# Antibody Fv mutants against a cupin type-2 domain-containing protein from Bacillota

Target sequence: METFQLADKMVFSDKSLTKKIIYSDNSILVFVLNFKPGQVLPPHTHPGMVTIVQILQGTAIFTVDGKDTQLTSGQGLICQEKEMLSLQNSGDEDLSLYVTLSPGPENKIFAEEI

Starting Fv, numbered sequentially along each chain: VH: QVQLVQSGAEVKKPGASVKVSCKASGYNFTRSLIHWVRQAPGQGLEWIGKIDNKNDETHFNQKFEDRATLTVDRSTSTVYMELSSLRSEDTAVYYCAKVGLFGLAYWGQGTTVTVSS VL: DIQMTQSPSSLSASVGDRVTITCRTSGNIYIDLAWYQQKPGKAPKLLIYNAAYLQDAVPSRFSGSGSGTDYTLTISSLQPEDFATYYCQHYLELPFTFGGGTKVEIK

Predicted complex (target, then binder):
Amino acid sequence: METFQLADKMVFSDKSLTKKIIYSDNSILVFVLNFKPGQVLPPHTHPGMVTIVQILQGTAIFTVDGKDTQLTSGQGLICQEKEMLSLQNSGDEDLSLYVTLSPGPENKIFAEEI
Amino acid sequence: QVQLVQSGAEVKKPGASVKVSCKASGYNFTRSLIHWVRQAPGQGLEWIGKIDNKNDETHFNQKFEDRATLTVDRSTSTVYMELSSLRSEDTAVYYCAKVGLFGLAYWGQGTTVTVSS
Amino acid sequence: DIQMTQSPSSLSASVGDRVTITCRTSGNIYIDLAWYQQKPGKAPKLLIYNAAYLQDAVPSRFSGSGSGTDYTLTISSLQPEDFATYYCQHYLELPFTFGGGTKVEIK
């Protein structure tokens, strides 16, 4: 059994967004993404995986296949494997996301801490 | 800052093995993977494989699957790439690398392996 | 395996020139494409990821575009330090593969 604290994963950098891993195996990948105002996650897909995002704090504009949606704390989205996802912290507060990918990525590129 | 520092140049005879080290620092080593890429003289880049530093899980380019081995020493934050049954065409510079946000953002300095009789 | 075809294999250019390098893939890689610069005796340096996004500390004269199977690296005004070999690379699936390289030489 392992425990974790979300506060330990909410780490911000002036240089870039951060990614802090909670758990990673072949069945699932879970991490927190953190954005200072103006930071962005570029467009990408998650081939072979479903992505679930929950906003822990702040407000994000998500773009999924060209469609913008604004979400704030307590809201989330589900992104299918072929959908092109990007997001930005366009507000003036810190943004933190709880992200789950299932199954875990074969190429492991998303399992890198940032 | 992320740094990858590799072991020094090696000269080997055909049929031998070589083991190249890659020591990582400046980040959470067990929350990361190390990729290996080689470059023969005057040629392009060729991906060899990767290892997950937490659980030793590996994946290889099929070309190297029978001859390449990747291992981790977590106590020294070091990954090793071993290539056996060396041939002259294995003469190359061998790099370790780490993914940044999406691409291979951090590279070791390279290790020259020369295979000659 | 996804194959990467770069063109041209080499080009000659002068300081200040606009340089365009192309990369075509054998299958759709969506935008899972990186560009690298390599100088003789040095490791590759990541310039661009996800087809169009600059790696930290990379000069803004570098830009990337494309999607699907066709990708382009552009250097808007070539500088003396930009004479190097450039590689594209996909990371959609394993194995990762690189293009054959484009050597940019001084004219």

All structures and binding outcomes here are computed predictions, not measurements.

## 1. Heavy-chain L33N

In CDR-H1, L33 rests against target K108 and E112, with a backbone hydrogen bond to E112. Can L33N be regarded as beneficial for predicted binding?

No, it is inconsequential, so the starting design remains the template, the best so far. Asparagine keeps the backbone bond and adds another to E112, which may offset the lost packing.

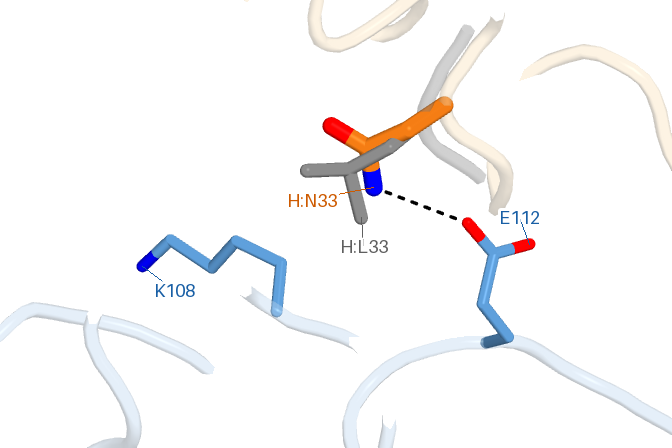
Heavy-chain L33N beside target K108 and E112, with the old side chain gray, the new one orange and target residues blue. Throughout, dashed lines are the polar contacts of just the one model drawn; the text follows the consensus of the predictions, so the two can differ.

## 2. Heavy-chain N28Y

N28, in CDR-H1, only grazes target E113. Does N28Y undermine the template's predicted binding?

Yes, it does, and is dropped. Tyrosine finds no stable contact, while heavy-chain R31 leaves target I21 and heavy-chain S32 loses its hydrogen bond to target E112. The ring may unsettle the loop.

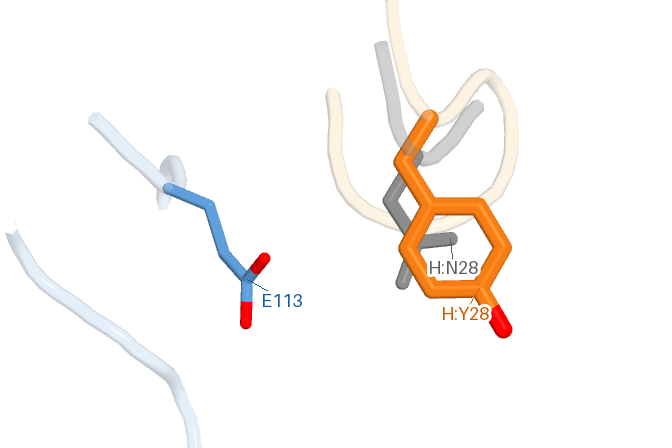
Heavy-chain N28Y beside target E113.

## 3. Heavy-chain F102H

F102, in CDR-H3, nestles against target L41, P42, H44 and F110. Does F102H improve predicted binding, or is it a liability?

It's a severe liability and is discarded. No reliable bound arrangement emerges; histidine is probably too small and polar for this largely hydrophobic patch.

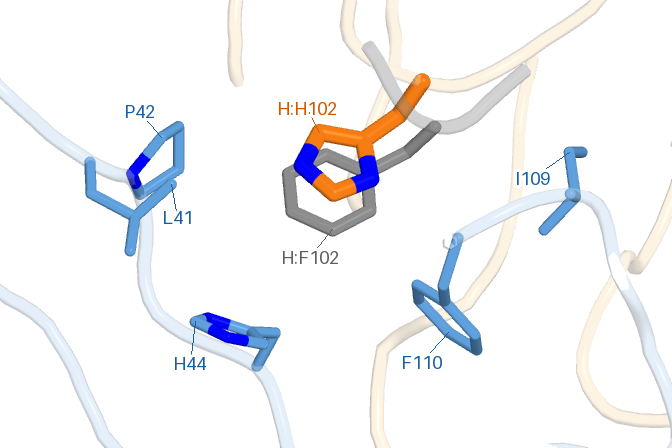
Heavy-chain F102H with target L41, P42, H44, I109 and F110.

## 4. Heavy-chain R31Y and L33N

R31, in CDR-H1, lies against target I21 and E113, bonds backbone to backbone with E113, and sits near the similarly charged K9. Heavy-chain L33 touches target K108 and E112. Can this pair be expected to benefit engagement?

Yes, it is predicted to, and becomes the template. Y31 retains arginine's packing and backbone bond without the repulsion. N33 touches K108 and adds a hydrogen bond to E112, though heavy-chain E57 loses its salt bridge to K108. Since L33N alone is neutral, R31Y probably drives the gain, alone or with N33's help.

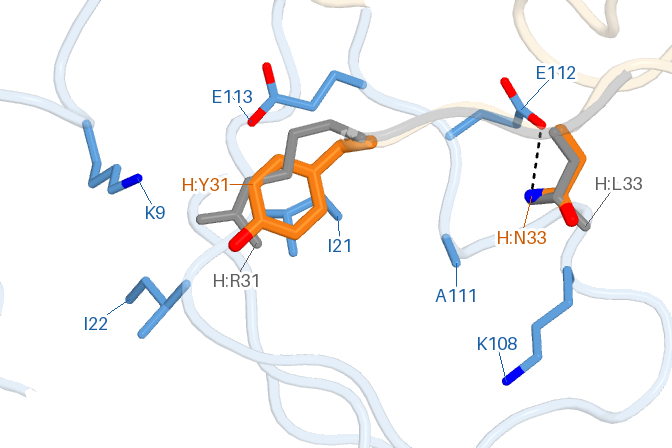
Heavy-chain R31Y and L33N with target K9, I21, K108, E112 and E113.

## 5. Heavy-chain F102W

F102 still meets target L41, P42, H44 and F110. Does F102W undermine the template's modelled hold?

Yes, it undermines it, so phenylalanine stays. Tryptophan keeps L41, H44 and F110, but both it and heavy-chain L101 lose target P42, and light-chain L92 loses its backbone hydrogen bond to target N107. In these surroundings, the larger ring seems to displace its neighbors.

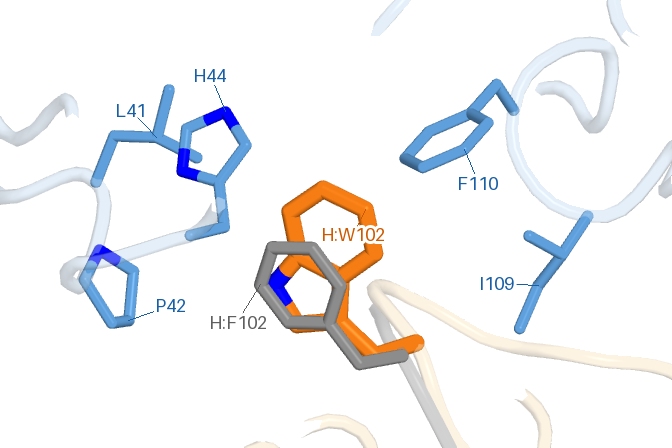
Heavy-chain F102W with target L41, P42, H44, I109 and F110.

## 6. Heavy-chain Y31S and N33F, light-chain L94Y

Heavy-chain Y31 covers target I21 and E113, heavy-chain N33 hydrogen-bonds to target E112, and light-chain L94, in CDR-L3, touches target E106 and N107. Do these changes improve predicted binding, or are they a liability?

They're a liability, and the template stands. S31 gains a hydrogen bond to E113 but loses I21, F33 packs without hydrogen-bonding, and Y94 hardly reaches the target. Heavy-chain S32 and K98 also lose their bonds to E112. Stripping this carboxylate of partners is a plausible cause, though no change is isolated.

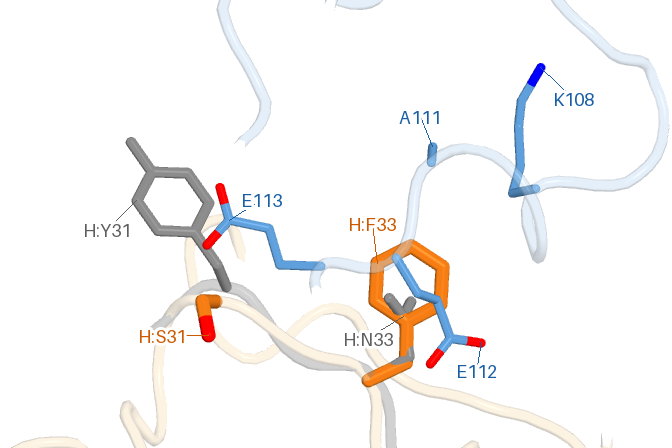
Heavy-chain Y31S and N33F with target K108, E112 and E113, the old binder overlaid on the new pose.

## 7. Heavy-chain N28H and Y31R

N28 now hydrogen-bonds to target E113, while Y31 lies against target I21 and E113. Can these changes be regarded as beneficial in the model?

No, they are detrimental and are set aside. H28 makes no lasting contact. R31 forms a salt bridge with E113 but misses I21 and again approaches target K9, and heavy-chain S32 lets go of target E112. The new bridge apparently cannot repay these costs.

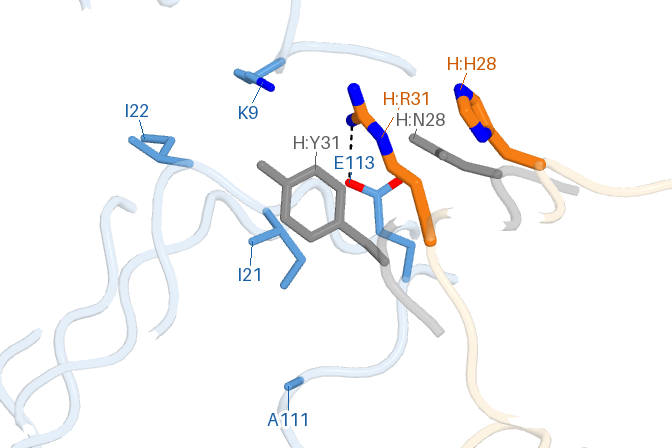
Heavy-chain N28H and Y31R with target K9, I21 and E113.

## 8. Heavy-chain K98Y

K98, in CDR-H3, forms a salt bridge with target E112. Does K98Y undermine the template's predicted binding?

Yes, drastically, so lysine stays. The complex can no longer be placed with confidence, probably because a bulky neutral ring cannot replace the charge that anchors E112.

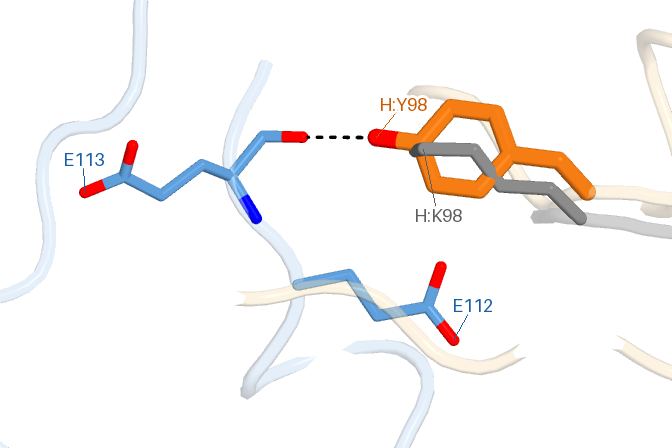
Heavy-chain K98Y with target E112 and E113.

## 9. Light-chain L94Y

L94 leans on target E106 and N107. Does L94Y alone improve predicted binding, or is it a liability?

It improves predicted binding and joins the template. Tyrosine lies against N107 and hydrogen-bonds to the backbone of target K108, which leucine's side chain cannot do. Heavy-chain E57 regains its bridge to K108. These gains seem to outweigh heavy-chain S32 losing target E112 and heavy-chain F102 losing target P42 and F110.

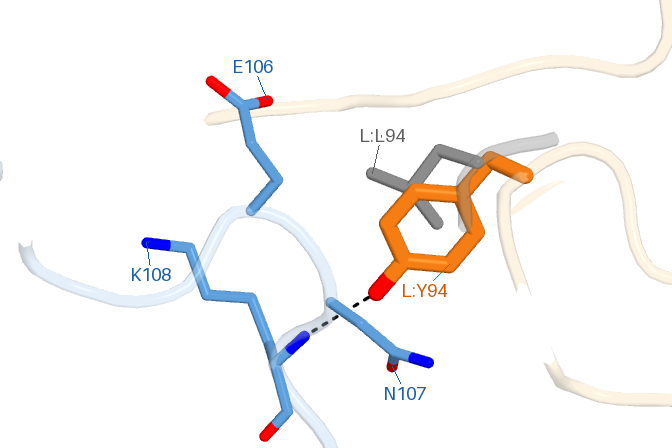
Light-chain L94Y with target E106, N107 and K108.

## 10. Heavy-chain Y31W and S32T, light-chain Y53L

Heavy-chain Y31 meets target I21 and E113, heavy-chain S32 brushes target E112, and light-chain Y53, in CDR-L2, covers target P42 and P43. Can this set be expected to benefit engagement?

No, it is predicted to be detrimental and is dropped. The replacements keep much the same contacts, which explains little. Indirect losses may matter: heavy-chain N33 and E57 release target K108, and light-chain I31 leaves P43.

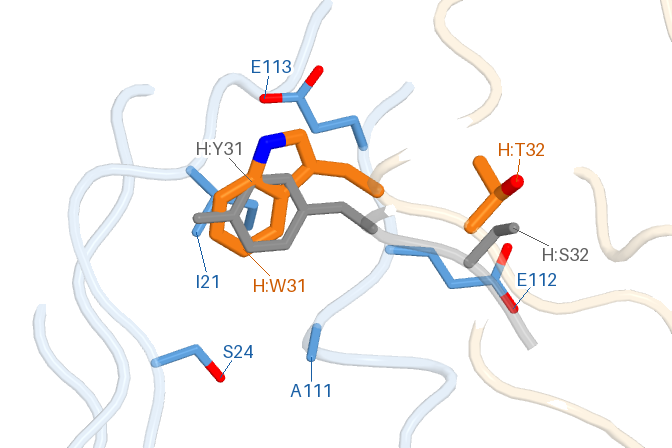
Heavy-chain Y31W and S32T with target I21, E112 and E113.

## 11. Heavy-chain D52N, light-chain Y53I and Y91S

Heavy-chain D52, in CDR-H2, skims target K108. Light-chain Y53 covers target P42 and P43, while light-chain Y91, in CDR-L3, presses on target I109 and hydrogen-bonds through its backbone to N107. Do these changes undermine predicted binding?

Yes, severely, and none is kept. The model finds no dependable pose. Losing aromatic surface and a charge near K108 could each contribute, but their effects cannot be separated.

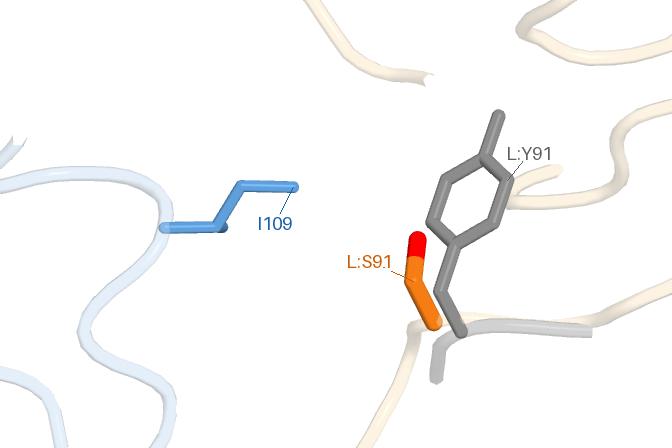
Light-chain Y91S beside target I109.

## 12. Heavy-chain V99M, light-chain I31H

Heavy-chain V99, in CDR-H3, fits against target I109 and E112; light-chain I31, in CDR-L1, meets target P43 and M84. Does the pair improve predicted binding, or is it a liability?

It's a major liability, so the template stands. M99 keeps valine's partners, but H31 scarcely reaches its own. Lost hydrophobic packing or crowding at position 99 may be responsible, though with gains elsewhere the contacts hardly explain so large a fall.

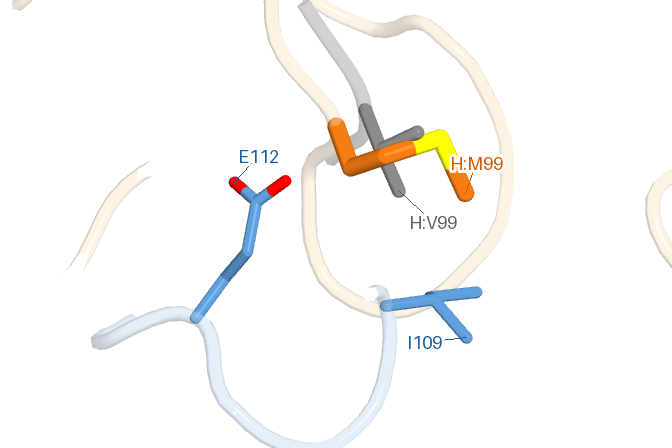
Heavy-chain V99M with target I109 and E112.

## 13. Heavy-chain L101V, light-chain Y53T and Y91H

Heavy-chain L101, in CDR-H3, touches target P42. Light-chain Y53 covers target P42 and P43, and light-chain Y91 engages target N107 and I109. Can these changes be regarded as beneficial for modelled engagement?

No, they are detrimental and are discarded. H91 preserves tyrosine's contacts, but V101 loses P42 and T53 loses P43. Shorter side chains probably leave these prolines less well covered.

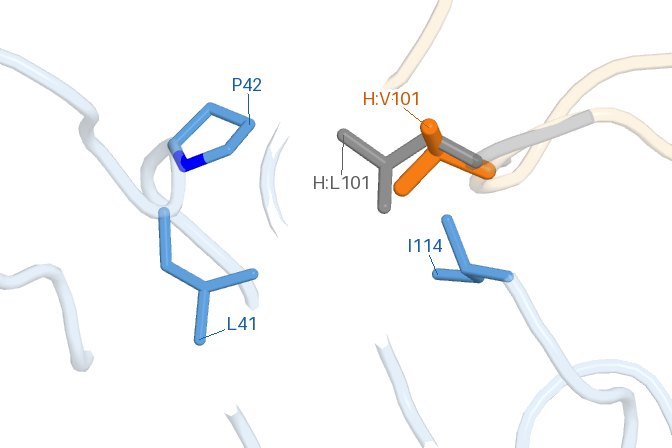
Heavy-chain L101V with target L41, P42 and I114.

## 14. Heavy-chain V99L, light-chain F96M

Heavy-chain V99 sits against target I109 and E112, and light-chain F96, in CDR-L3, against target N107 and I109. Does this pair undermine the template's predicted binding?

Yes, greatly, and it is dropped. L99 keeps valine's partners, while M96 retains only I109. Both mutants that enlarge V99 fare poorly, suggesting a tight space, although each carries another change.

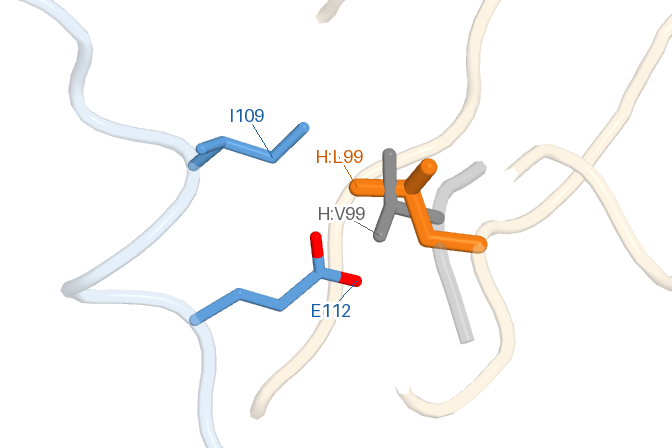
Heavy-chain V99L with target I109 and E112.

## 15. Heavy-chain S32I and N33S, light-chain Y94Q

Heavy-chain S32 brushes target E112, heavy-chain N33 hydrogen-bonds to it, and light-chain Y94 holds target N107 and the K108 backbone. Do these changes improve predicted binding, or are they a liability?

They're a serious liability, and the template stays. I32 has no stable partner, S33 merely touches E112, and Q94 keeps only N107. Heavy-chain E57 also loses its bridge to K108. Dismantling polar contacts at both E112 and K108 likely explains the drop.

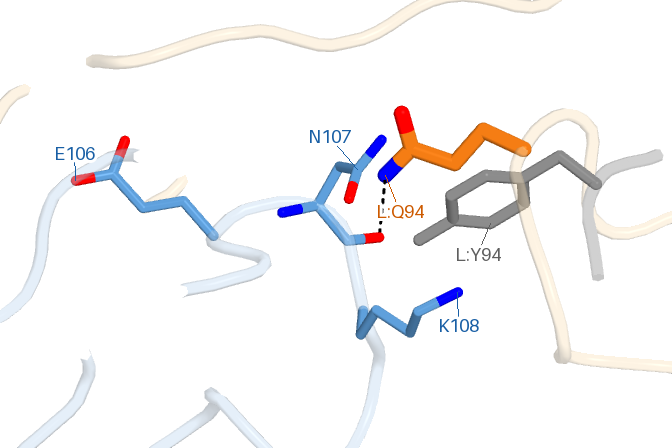
Light-chain Y94Q with target E106, N107 and K108.

## 16. Heavy-chain K50G and E57D

In CDR-H2, K50 grazes target K108, and E57 forms a salt bridge with it. Can these changes be expected to benefit engagement?

No, they are predicted to be inconsequential and are not carried forward. G50 makes no steady contact, D57 preserves the bridge, and heavy-chain D52 adds another to K108. Extra charge pairing may bring little here, or glycine's flexibility may cancel it.

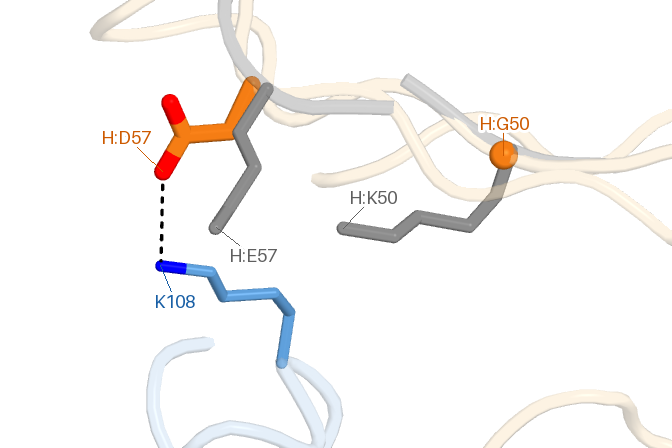
Heavy-chain K50G and E57D beside target K108.

## 17. Heavy-chain I34M and F102W, light-chain Y49F

Heavy-chain I34, in CDR-H1, has no regular target contact, and heavy-chain F102 now rests only on target H44. Light-chain Y49, in the framework, touches target P42. Do these changes undermine the template's predicted binding?

No, they build on it and become the template. W102 spans target L41, P42, H44 and I109, F49 keeps P42, and M34 stays off the target. Heavy-chain L101 gains target I114, and heavy-chain S32 regains its bond to target E112. Because F102W alone hurts in mutant 5, its fit probably depends on the accompanying changes or the earlier light-chain L94Y.

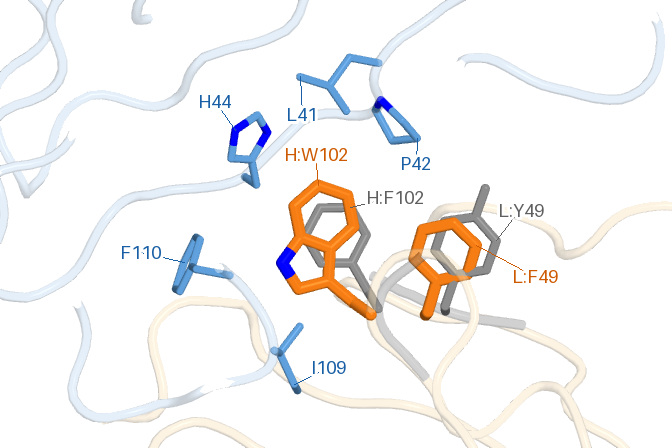
Heavy-chain F102W and light-chain Y49F with target L41, P42, H44, I109 and F110.

## What the predictions favor

Mutant 17 is the best design, with a confidently modelled interface and far better predicted binding than the start. It carries heavy-chain R31Y, L33N, I34M and F102W, plus light-chain Y49F and L94Y.

Final sequence: VH: QVQLVQSGAEVKKPGASVKVSCKASGYNFTYSNMHWVRQAPGQGLEWIGKIDNKNDETHFNQKFEDRATLTVDRSTSTVYMELSSLRSEDTAVYYCAKVGLWGLAYWGQGTTVTVSS VL: DIQMTQSPSSLSASVGDRVTITCRTSGNIYIDLAWYQQKPGKAPKLLIFNAAYLQDAVPSRFSGSGSGTDYTLTISSLQPEDFATYYCQHYLEYPFTFGGGTKVEIK

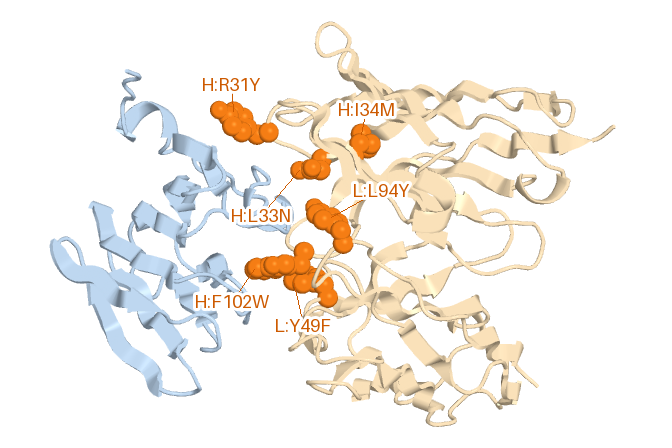
The final complex, with the target pale blue, the binder pale orange and side chains that differ from the start as orange spheres.

At target E112, the predictions favor a positive charge at heavy-chain 98 and small hydrogen-bonding residues at heavy-chain 32 and 33. Target I21 and E113 suit a neutral tyrosine at heavy-chain 31, with asparagine at heavy-chain 28 bonding to E113.

Target L41, P42 and H44 call for a large hydrophobic ring at heavy-chain 102, tryptophan only where its surroundings allow, supported by heavy-chain L101 and light-chain rings at 49 and 53. Along target N107 to I109, the predictions favor light-chain Y94 bonding to the backbone, light-chain Y91 and F96, and compact heavy-chain V99.

They disfavor rings at heavy-chain 28, histidine at heavy-chain 102, a positive charge near target K9 and leaving target E112 without polar partners. More tentatively, since these changes come only in combinations, they argue against enlarging heavy-chain V99, making light-chain I31 polar or shortening the side chains over target P42 and P43.